The target is a beta-propeller domain-containing protein from Streptosporangium fragile.

Target sequence: DPHAFLYWAKTGTAVLPLTTRSDTEHAGGALVLKIDDFTITKTGTIAHPEFTFKQPRNTYSGPSSIVPDIRRSIVIGDSLWTVSDFGLKVSDMNTLADQAWIPFPETP

Starting minibinder: QESLAEAFERLAGGSPAQLAVGVAAFALRVAQRAGLLSERDVREMERALRREGRRFAGPPSSPDELVRRAQRLLRLRRRRLRRRARAYRRRLQ

This is the structural model for those sequences.
């Protein structure tokens, strides 16, 4: 999702969405990098909490749990806020230490 | 003008083995937007990165491997990148 890409020029921070997918796995997340003067360093990775589906309806054939894709990334203050279908995660922009996880209410 | 996300997808698309090419190219496009390289220089380097990236046989085993591959692609061309950046800066003065 192109909206999940972020480049924050003030700190040289780049957020690149990545997904690992197979027949039995869906693991979304983001790679966080520092980019400066033609060099790349890895700050780390971000993933939202694994979501386990309750009992899937007859039409669902995928895995029983997933790590959701990150749909949007934004910088607020010194924190990186990432959004998935299941909630908001707030991480320290420099260390990626968890600051908050705010799950969305279950949809009707 | 092509967004950073579009450039990444164009250069990494079609093969997980080519993700590192996309990451390296992303860094070059950042440099272009910062005024360090011309668009022409970046497109030339992107072609070179794609050729070098064909030596990767399969997808990277981890995000660390992905970053190491991207760093290697840029390291192999670091001297040329810096020379092109200096030349471009002189033209802008």
């Amino acid at each position: 999702d192109p909206h999940a890409f972020l480049y924050w020029a003030k700190t040289g921070t780049a957020v690149l969405p990545l997904t690992t997918r197979s027949d039995t796995e869906h693991a979304g997340g983001a790679l966080v990098l520092k980019i400066d003067d033609f060099t790349i360093t890895k700050t780390g990775t971000i993933a939202h909490p694994e979501f386990t589906f309750k009992q899937p309806r007859n039409t669902y054939s995928g895995p029983s749990s997933i790590v959701p894709d990150i749909r949007r990334s934004i910088v607020i203050g010194d924190s990186l806020w990432t959004v998935s279908d299941f909630g908001l995660k707030v991480s320290d922009m420099n260390t990626l230490a968890d600051q908050a996880w705010i799950p969305f209410p279950e949809t009707p | 003008q092509e967004s950073l996300a579009e450039a990444f997808e164009r250069l990494a698309g079609g093969s997980p083995a080519q993700l590192a090419v996309g990451v390296a190219a992303f860094a070059l496009r950042v440099a272009q937007r910062a005024g360090l390289l011309s668009e022409r220089d970046v497109r030339e380097m992107e072609r070179a990165l794609r050729r070098e990236g064909r030596r990767f046989a399969g997808p990277p085993s981890s995000p660390d491997e992905l970053v190491r591959r991207a760093q290697r692609l840029l390291r192999l061309r670091r001297r040329r990148l810096r020379r092109r950046a200096r030349a471009y800066r002189r033209r802008l003065q």

All structures here are computed, and each change in binding is a prediction rather than a measurement.

## Round 1: Leu66, Leu81, Arg82

Together, Leu66→Gln, Leu81→Val and Arg82→His in the binder's helix 4 are expected to hurt badly. Originally, Leu66 rests on target Leu18, Leu81 and Arg82 lie against target Phe38, and Arg82 forms a salt bridge with target Asp37. The variant cannot be placed reliably, so poorer hydrophobic packing is only a possible cause. The starting sequence remains the working design.

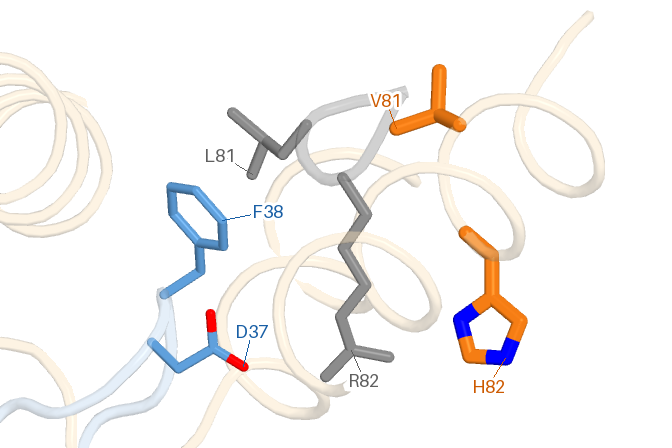
Leu81→Val and Arg82→His overlaid on the earlier pose, with old side chains gray, new ones orange, and target Asp37 and Phe38 blue. These views use one predicted model apiece and draw its polar contacts as dashes; the text counts only contacts that most of the models share.

## Round 2: Ser15, Leu19, Ala27

Ser15→Asp in a loop, with Leu19→Met and Ala27→Val in helix 2, is expected to help greatly. Position 15 still has no steady partner, while Met19 now grazes target Leu18. Ala27 meets target Ile35 and Ile40, whereas valine keeps only Ile35. Elsewhere, binder Phe8 gains target Leu16 as binder Val23 loses it, and binder Val30 leaves target Ile35.

The larger valine may reseat the helices on this hydrophobic surface, but no mutation can be credited alone. All three enter the working design.

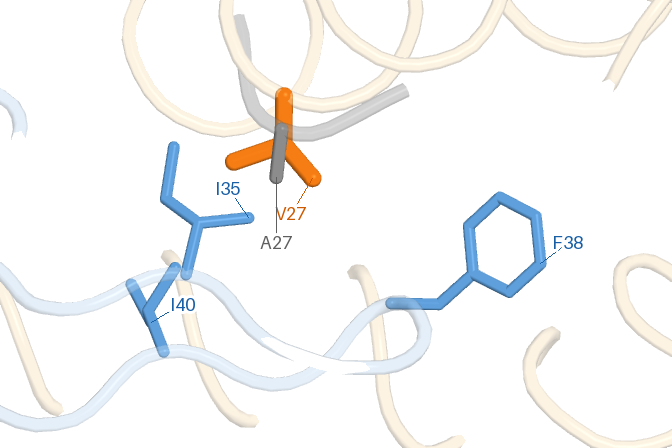
Ala27→Val beside target Ile35, Phe38 and Ile40.

## Round 3: Asp64, Leu81, Arg82

Combining Asp64→Gln, Leu81→Phe and Arg82→Ser is expected to hurt severely. These helix 4 mutations remove the charges that pair with target Lys42 and Asp37, and reshape the side chains around target Phe38. With no dependable pose, the new contacts are unknown. The working design stands.

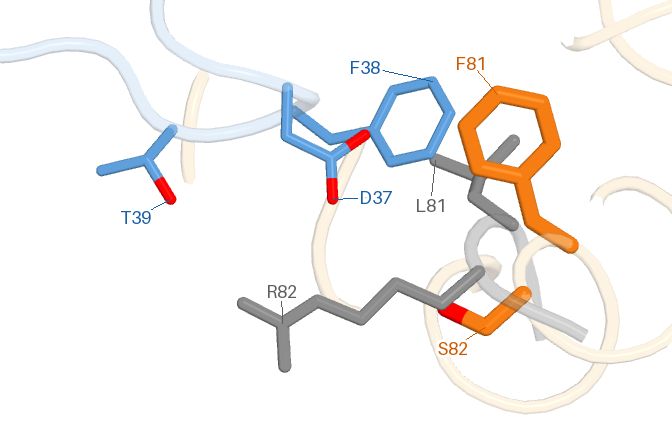
Arg82→Ser and Leu81→Phe near target Asp37, Phe38 and Thr39.

## Round 4: Arg77

Arg77→His in helix 4 is expected to help, and it joins the working design. Neither side chain touches the target steadily, so the contacts do not explain the gain.

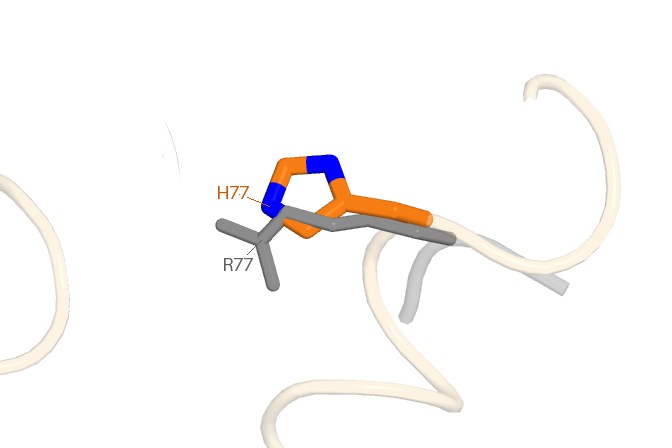
Arg77→His, with no target residue near enough to draw.

## Round 5: Arg78

Next along the helix, Arg78→His is expected to make little difference and is not kept. Histidine gives up arginine's contact with target Thr39. In possible compensation, binder Leu36 reaches target Asp37 and Phe38, and binder Pro63 reaches target Leu18.

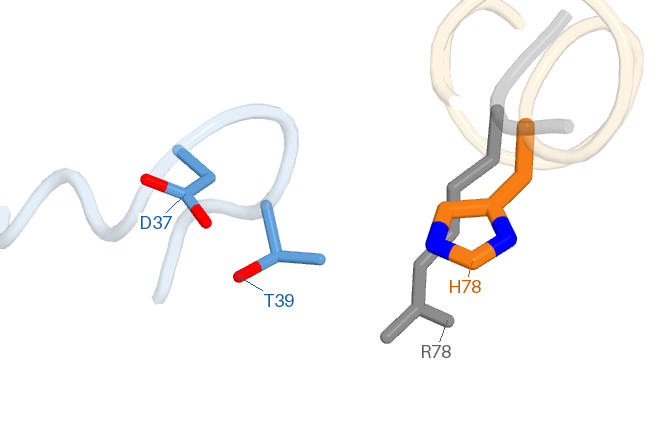
Arg78→His with target Asp37 and Thr39.

## Round 6: Phe8, Met19, Val67

Phe8→Leu, Met19→Asn and Val67→Tyr are expected to hurt, and are dropped. Tyr67 keeps valine's partners, target Leu31 and Lys42, and adds Leu33, Ile40 and Thr41. However, Leu8 in helix 1 loses target Leu16, Asn19 has no steady contact, and binder Phe26 trades target Phe5, Ala14 and Leu16 for Tyr7. Disturbed packing around the binder's phenylalanines may outweigh what tyrosine adds.

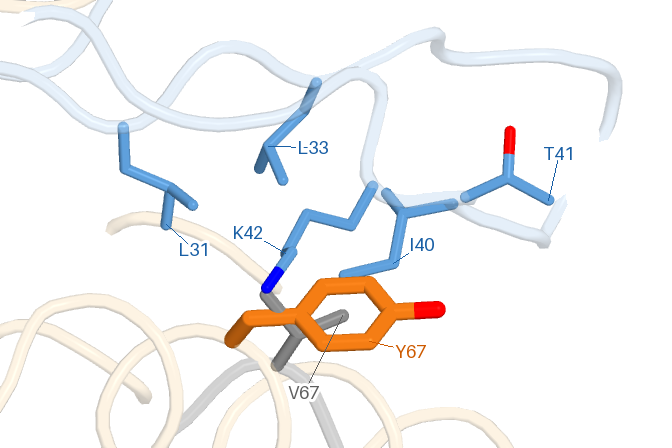
Val67→Tyr among target Leu31, Leu33, Ile40, Thr41 and Lys42.

## Round 7: Met19, Leu66, Val67

The set Met19→Pro, Leu66→Phe and Val67→Thr is expected to hurt greatly. Phe66 shifts from target Leu18 to Leu16 and Leu31, while the more polar Thr67 only brushes the patch where valine sits snugly. Binder Phe26 loses target Ala14 and Leu16. Proline, lacking a backbone NH, may also disturb helix 2. None is retained.

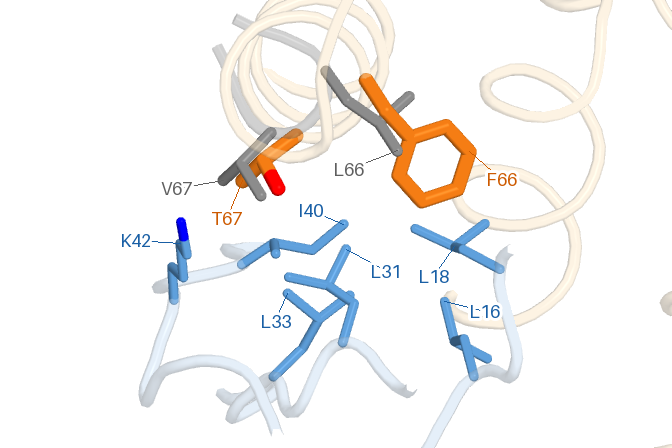
Val67→Thr and Leu66→Phe facing target Leu16, Leu18, Leu31, Leu33, Ile40 and Lys42.

## Round 8: Leu37, Ala70, Arg82

Making Leu37→Phe, Ala70→Phe and Arg82→Gln is expected to hurt badly. In the working design, which stays, the binder's loop residue Leu37 joins Arg82 against target Phe38, and Ala70 just reaches target Ile40. The added rings might crowd these sites, though there is no trustworthy pose to confirm it.

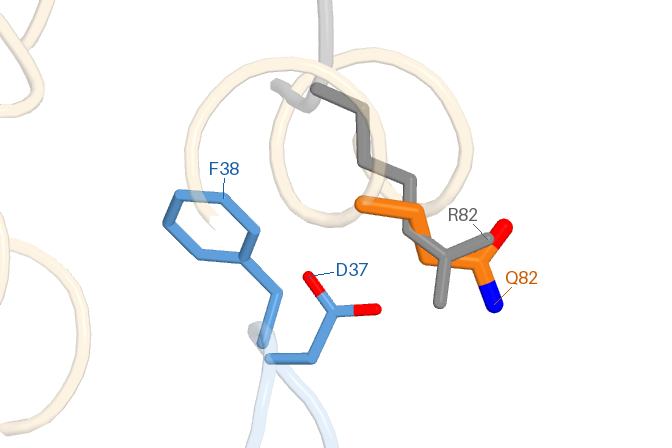
Arg82→Gln overlaid on the earlier pose, beside target Asp37 and Phe38.

## Round 9: Glu9, Phe26, Val30

Glu9→Met, Phe26→Tyr and Val30→Ile are jointly expected to hurt and are set aside. Met9 loses a faint contact with target Phe5, and Ile30 stays on target Tyr7. Tyr26 gains a hydrogen bond to the backbone of target Leu6 but loses target Ala14 and Ile35. A new hydrogen bond may not repay the packing it displaces.

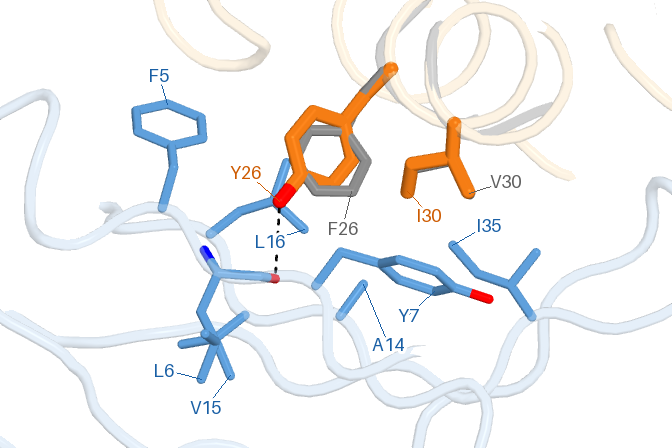
Phe26→Tyr and Val30→Ile with target residues including Leu6, Tyr7, Ala14 and Ile35.

## Round 10: Arg78

Arg78→Met is expected to neither help nor hurt, so arginine stays. The side chain moves from target Thr39 to Phe38, and binder Leu36 gains target Asp37. The salt bridge from binder Arg82 to that aspartate disappears, suggesting that its loss can be tolerated or offset.

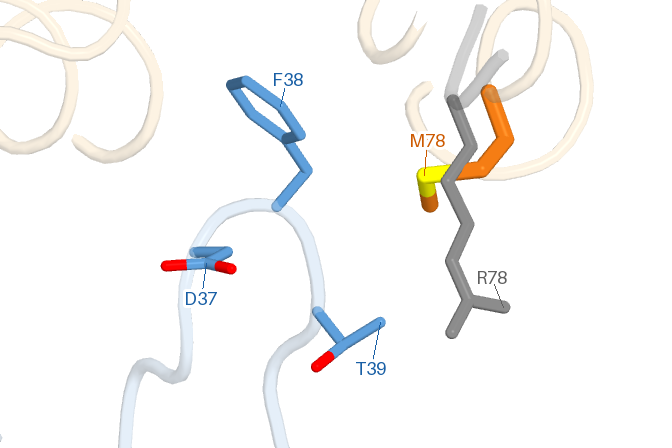
Arg78→Met alongside target Asp37, Phe38 and Thr39.

## Round 11: Val67

On its own, Val67→Asp is expected to hurt severely and is discarded. Valine nestles against target Leu31 and Lys42, while the aspartate variant has no reliable pose. Stripping water from a carboxylate in this largely hydrophobic site probably costs more than the nearby lysine can repay.

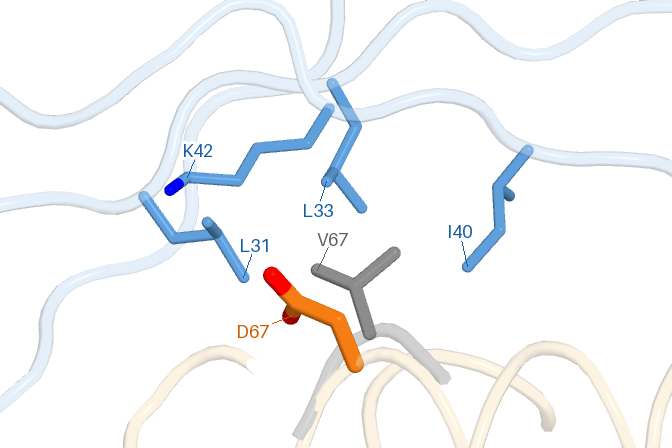
Val67→Asp overlaid on the earlier pose, among target Leu31, Leu33, Ile40 and Lys42.

## Round 12: Glu9, Asp64, Gln71

Introducing Glu9→Met, Asp64→Thr and Gln71→Leu is expected to hurt greatly. Met9 finds target Pro2, but Thr64 forfeits the salt bridge to target Lys42. Leu71 still touches target Ile40 yet cannot make glutamine's hydrogen bond to its backbone. Binder Arg82 also leaves target Asp37 and Phe38. The lost polar links may help align helix 4, and the working design keeps them.

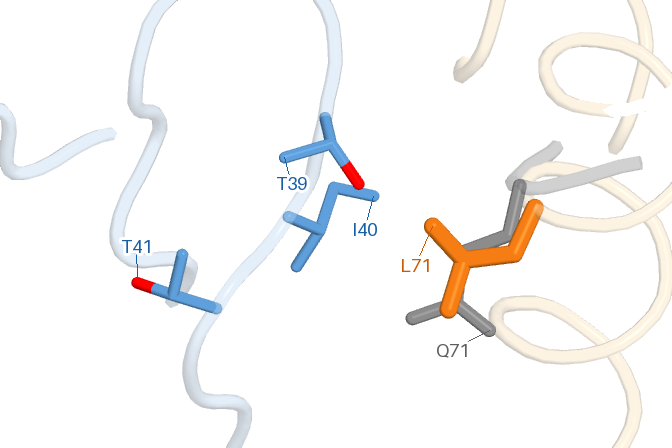
Gln71→Leu next to target Thr39, Ile40 and Thr41.

## Round 13: Ala85

Ala85→Trp, late in helix 4, is expected to hurt, so alanine remains. Alanine fits closely against target Phe38, whereas tryptophan only skims target Asp37 and Phe38, and binder Arg82 loses both. The bulky ring seems to wedge the helix away from this loop.

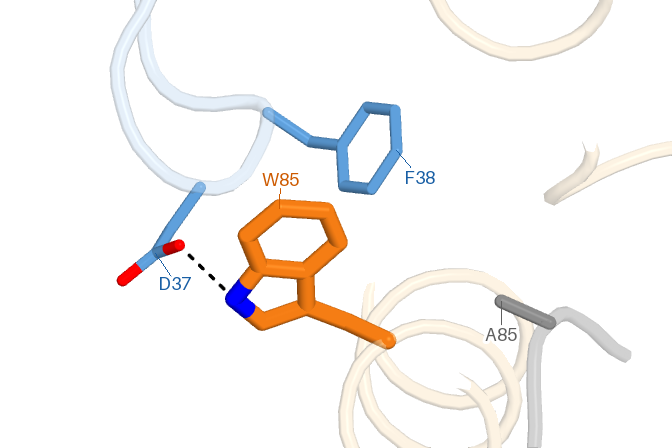
Ala85→Trp by target Asp37 and Phe38, with the old binder overlaid on the new pose.

## Round 14: Phe26, Leu66, Arg82

Taken together, Phe26→Tyr, Leu66→Tyr and Arg82→Lys are expected to hurt badly and are not adopted. Tyr66 and Lys82 preserve their predecessors' contacts. Tyr26 again exchanges target Ala14 and Ile35 for a hydrogen bond to the backbone of target Leu6. That may contribute, but the contacts do not explain so large a drop.

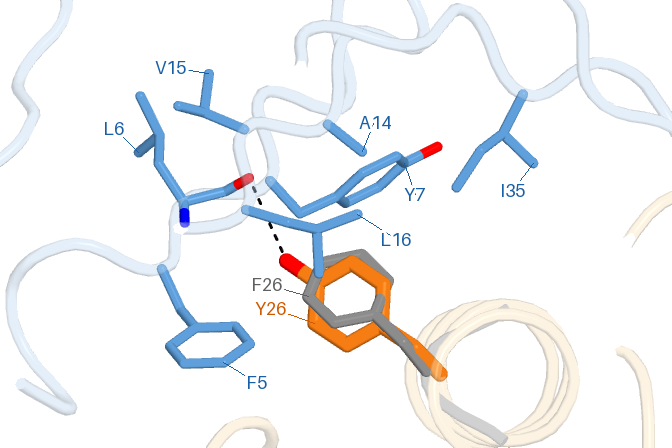
Phe26→Tyr with target residues including Phe5, Leu6, Ala14, Leu16 and Ile35.

## Round 15: Phe8, Phe26, Ala85

The combination of Phe8→Leu, Phe26→Met and Ala85→Glu is expected to hurt. Leu8 loses target Phe5 and only grazes target Leu16, which Met26 no longer reaches. Glu85 stays on target Phe38 but brings negative charge near target Asp37. Thinner packing and repulsion are both plausible causes. The working design is unchanged.

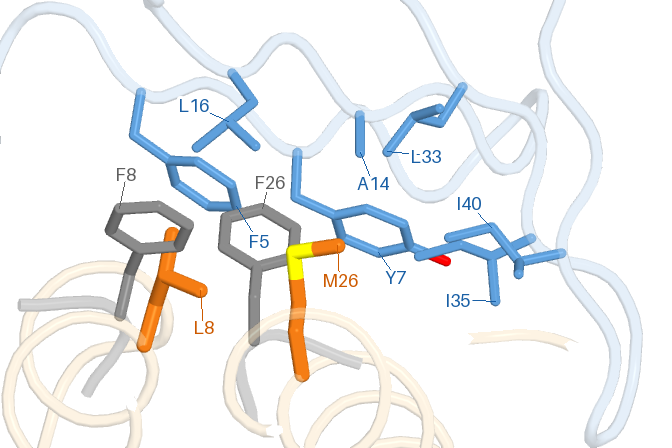
Phe26→Met and Phe8→Leu with target residues including Phe5, Ala14, Leu16 and Ile35.

## Round 16: Leu4, Val30, Ala70

Leu4→Met, Val30→Leu and Ala70→Trp are expected to hurt severely and are left out. Met4 loses a light touch on target Tyr7, Leu30 adds target Ile35, and Trp70 spreads across target Leu16, Leu31, Leu33 and Ile40. Meanwhile, binder Ala5, Phe26 and Pro63 lose target Phe5, Leu16 and Thr45, respectively. Tryptophan may win its contacts by displacing the rest of the interface.

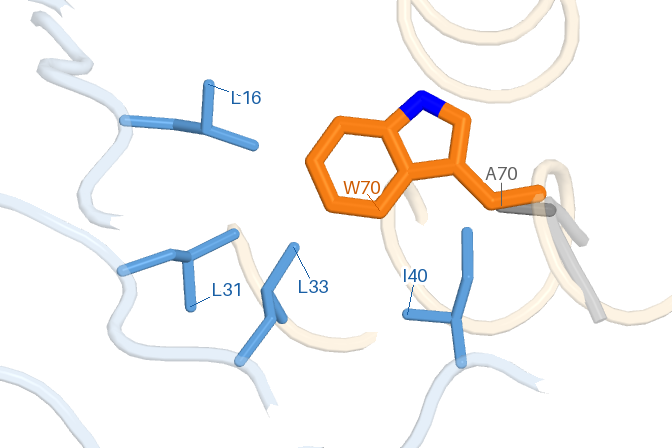
Ala70→Trp against target Leu16, Leu31, Leu33 and Ile40.

## What the target wants

The best design carries Ser15→Asp, Leu19→Met, Ala27→Val and Arg77→His, and is predicted to bind far better than the start.

Final sequence: QESLAEAFERLAGGDPAQMAVGVAAFVLRVAQRAGLLSERDVREMERALRREGRRFAGPPSSPDELVRRAQRLLRLHRRRLRRRARAYRRRLQ

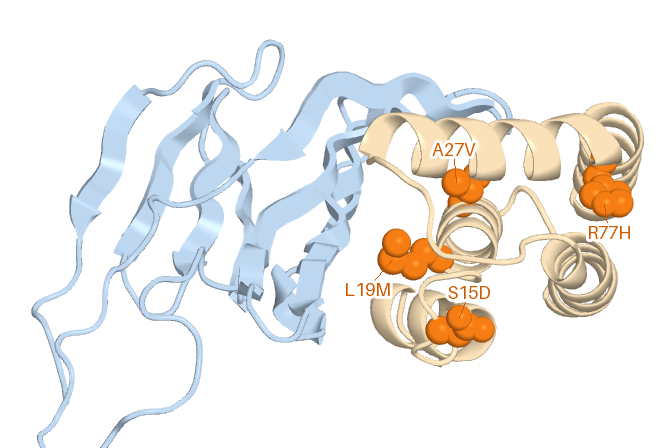
The final complex, with the target pale blue, the binder pale orange and the mutated side chains as orange spheres.

The predictions favor closely fitted hydrophobic side chains. Phenylalanines at binder positions 8 and 26 cover target Phe5 and Leu16, while valines at 27 and 30 meet target Ile35 and Tyr7. Binder Leu66 and Val67 suit target Leu18 and Leu31. Target Phe38 is enclosed by binder Ala31, Leu37, Leu81, Arg82 and a small Ala85.

The favored design also pairs binder Asp64 with target Lys42, and binder Gln71 with the backbone of target Ile40. The salt bridge to target Asp37 appears less essential, and binder position 78 tolerates histidine or methionine. Binder His77 is favored without any steady contact.

The clearest things to avoid are aspartate at binder position 67 and tryptophan at 85, each tested alone. Combined mutations argue more tentatively against large rings at 66 or 70 and against replacing Phe8 or Phe26. Added contacts tend not to pay in these predictions when they disturb the packing of Phe26.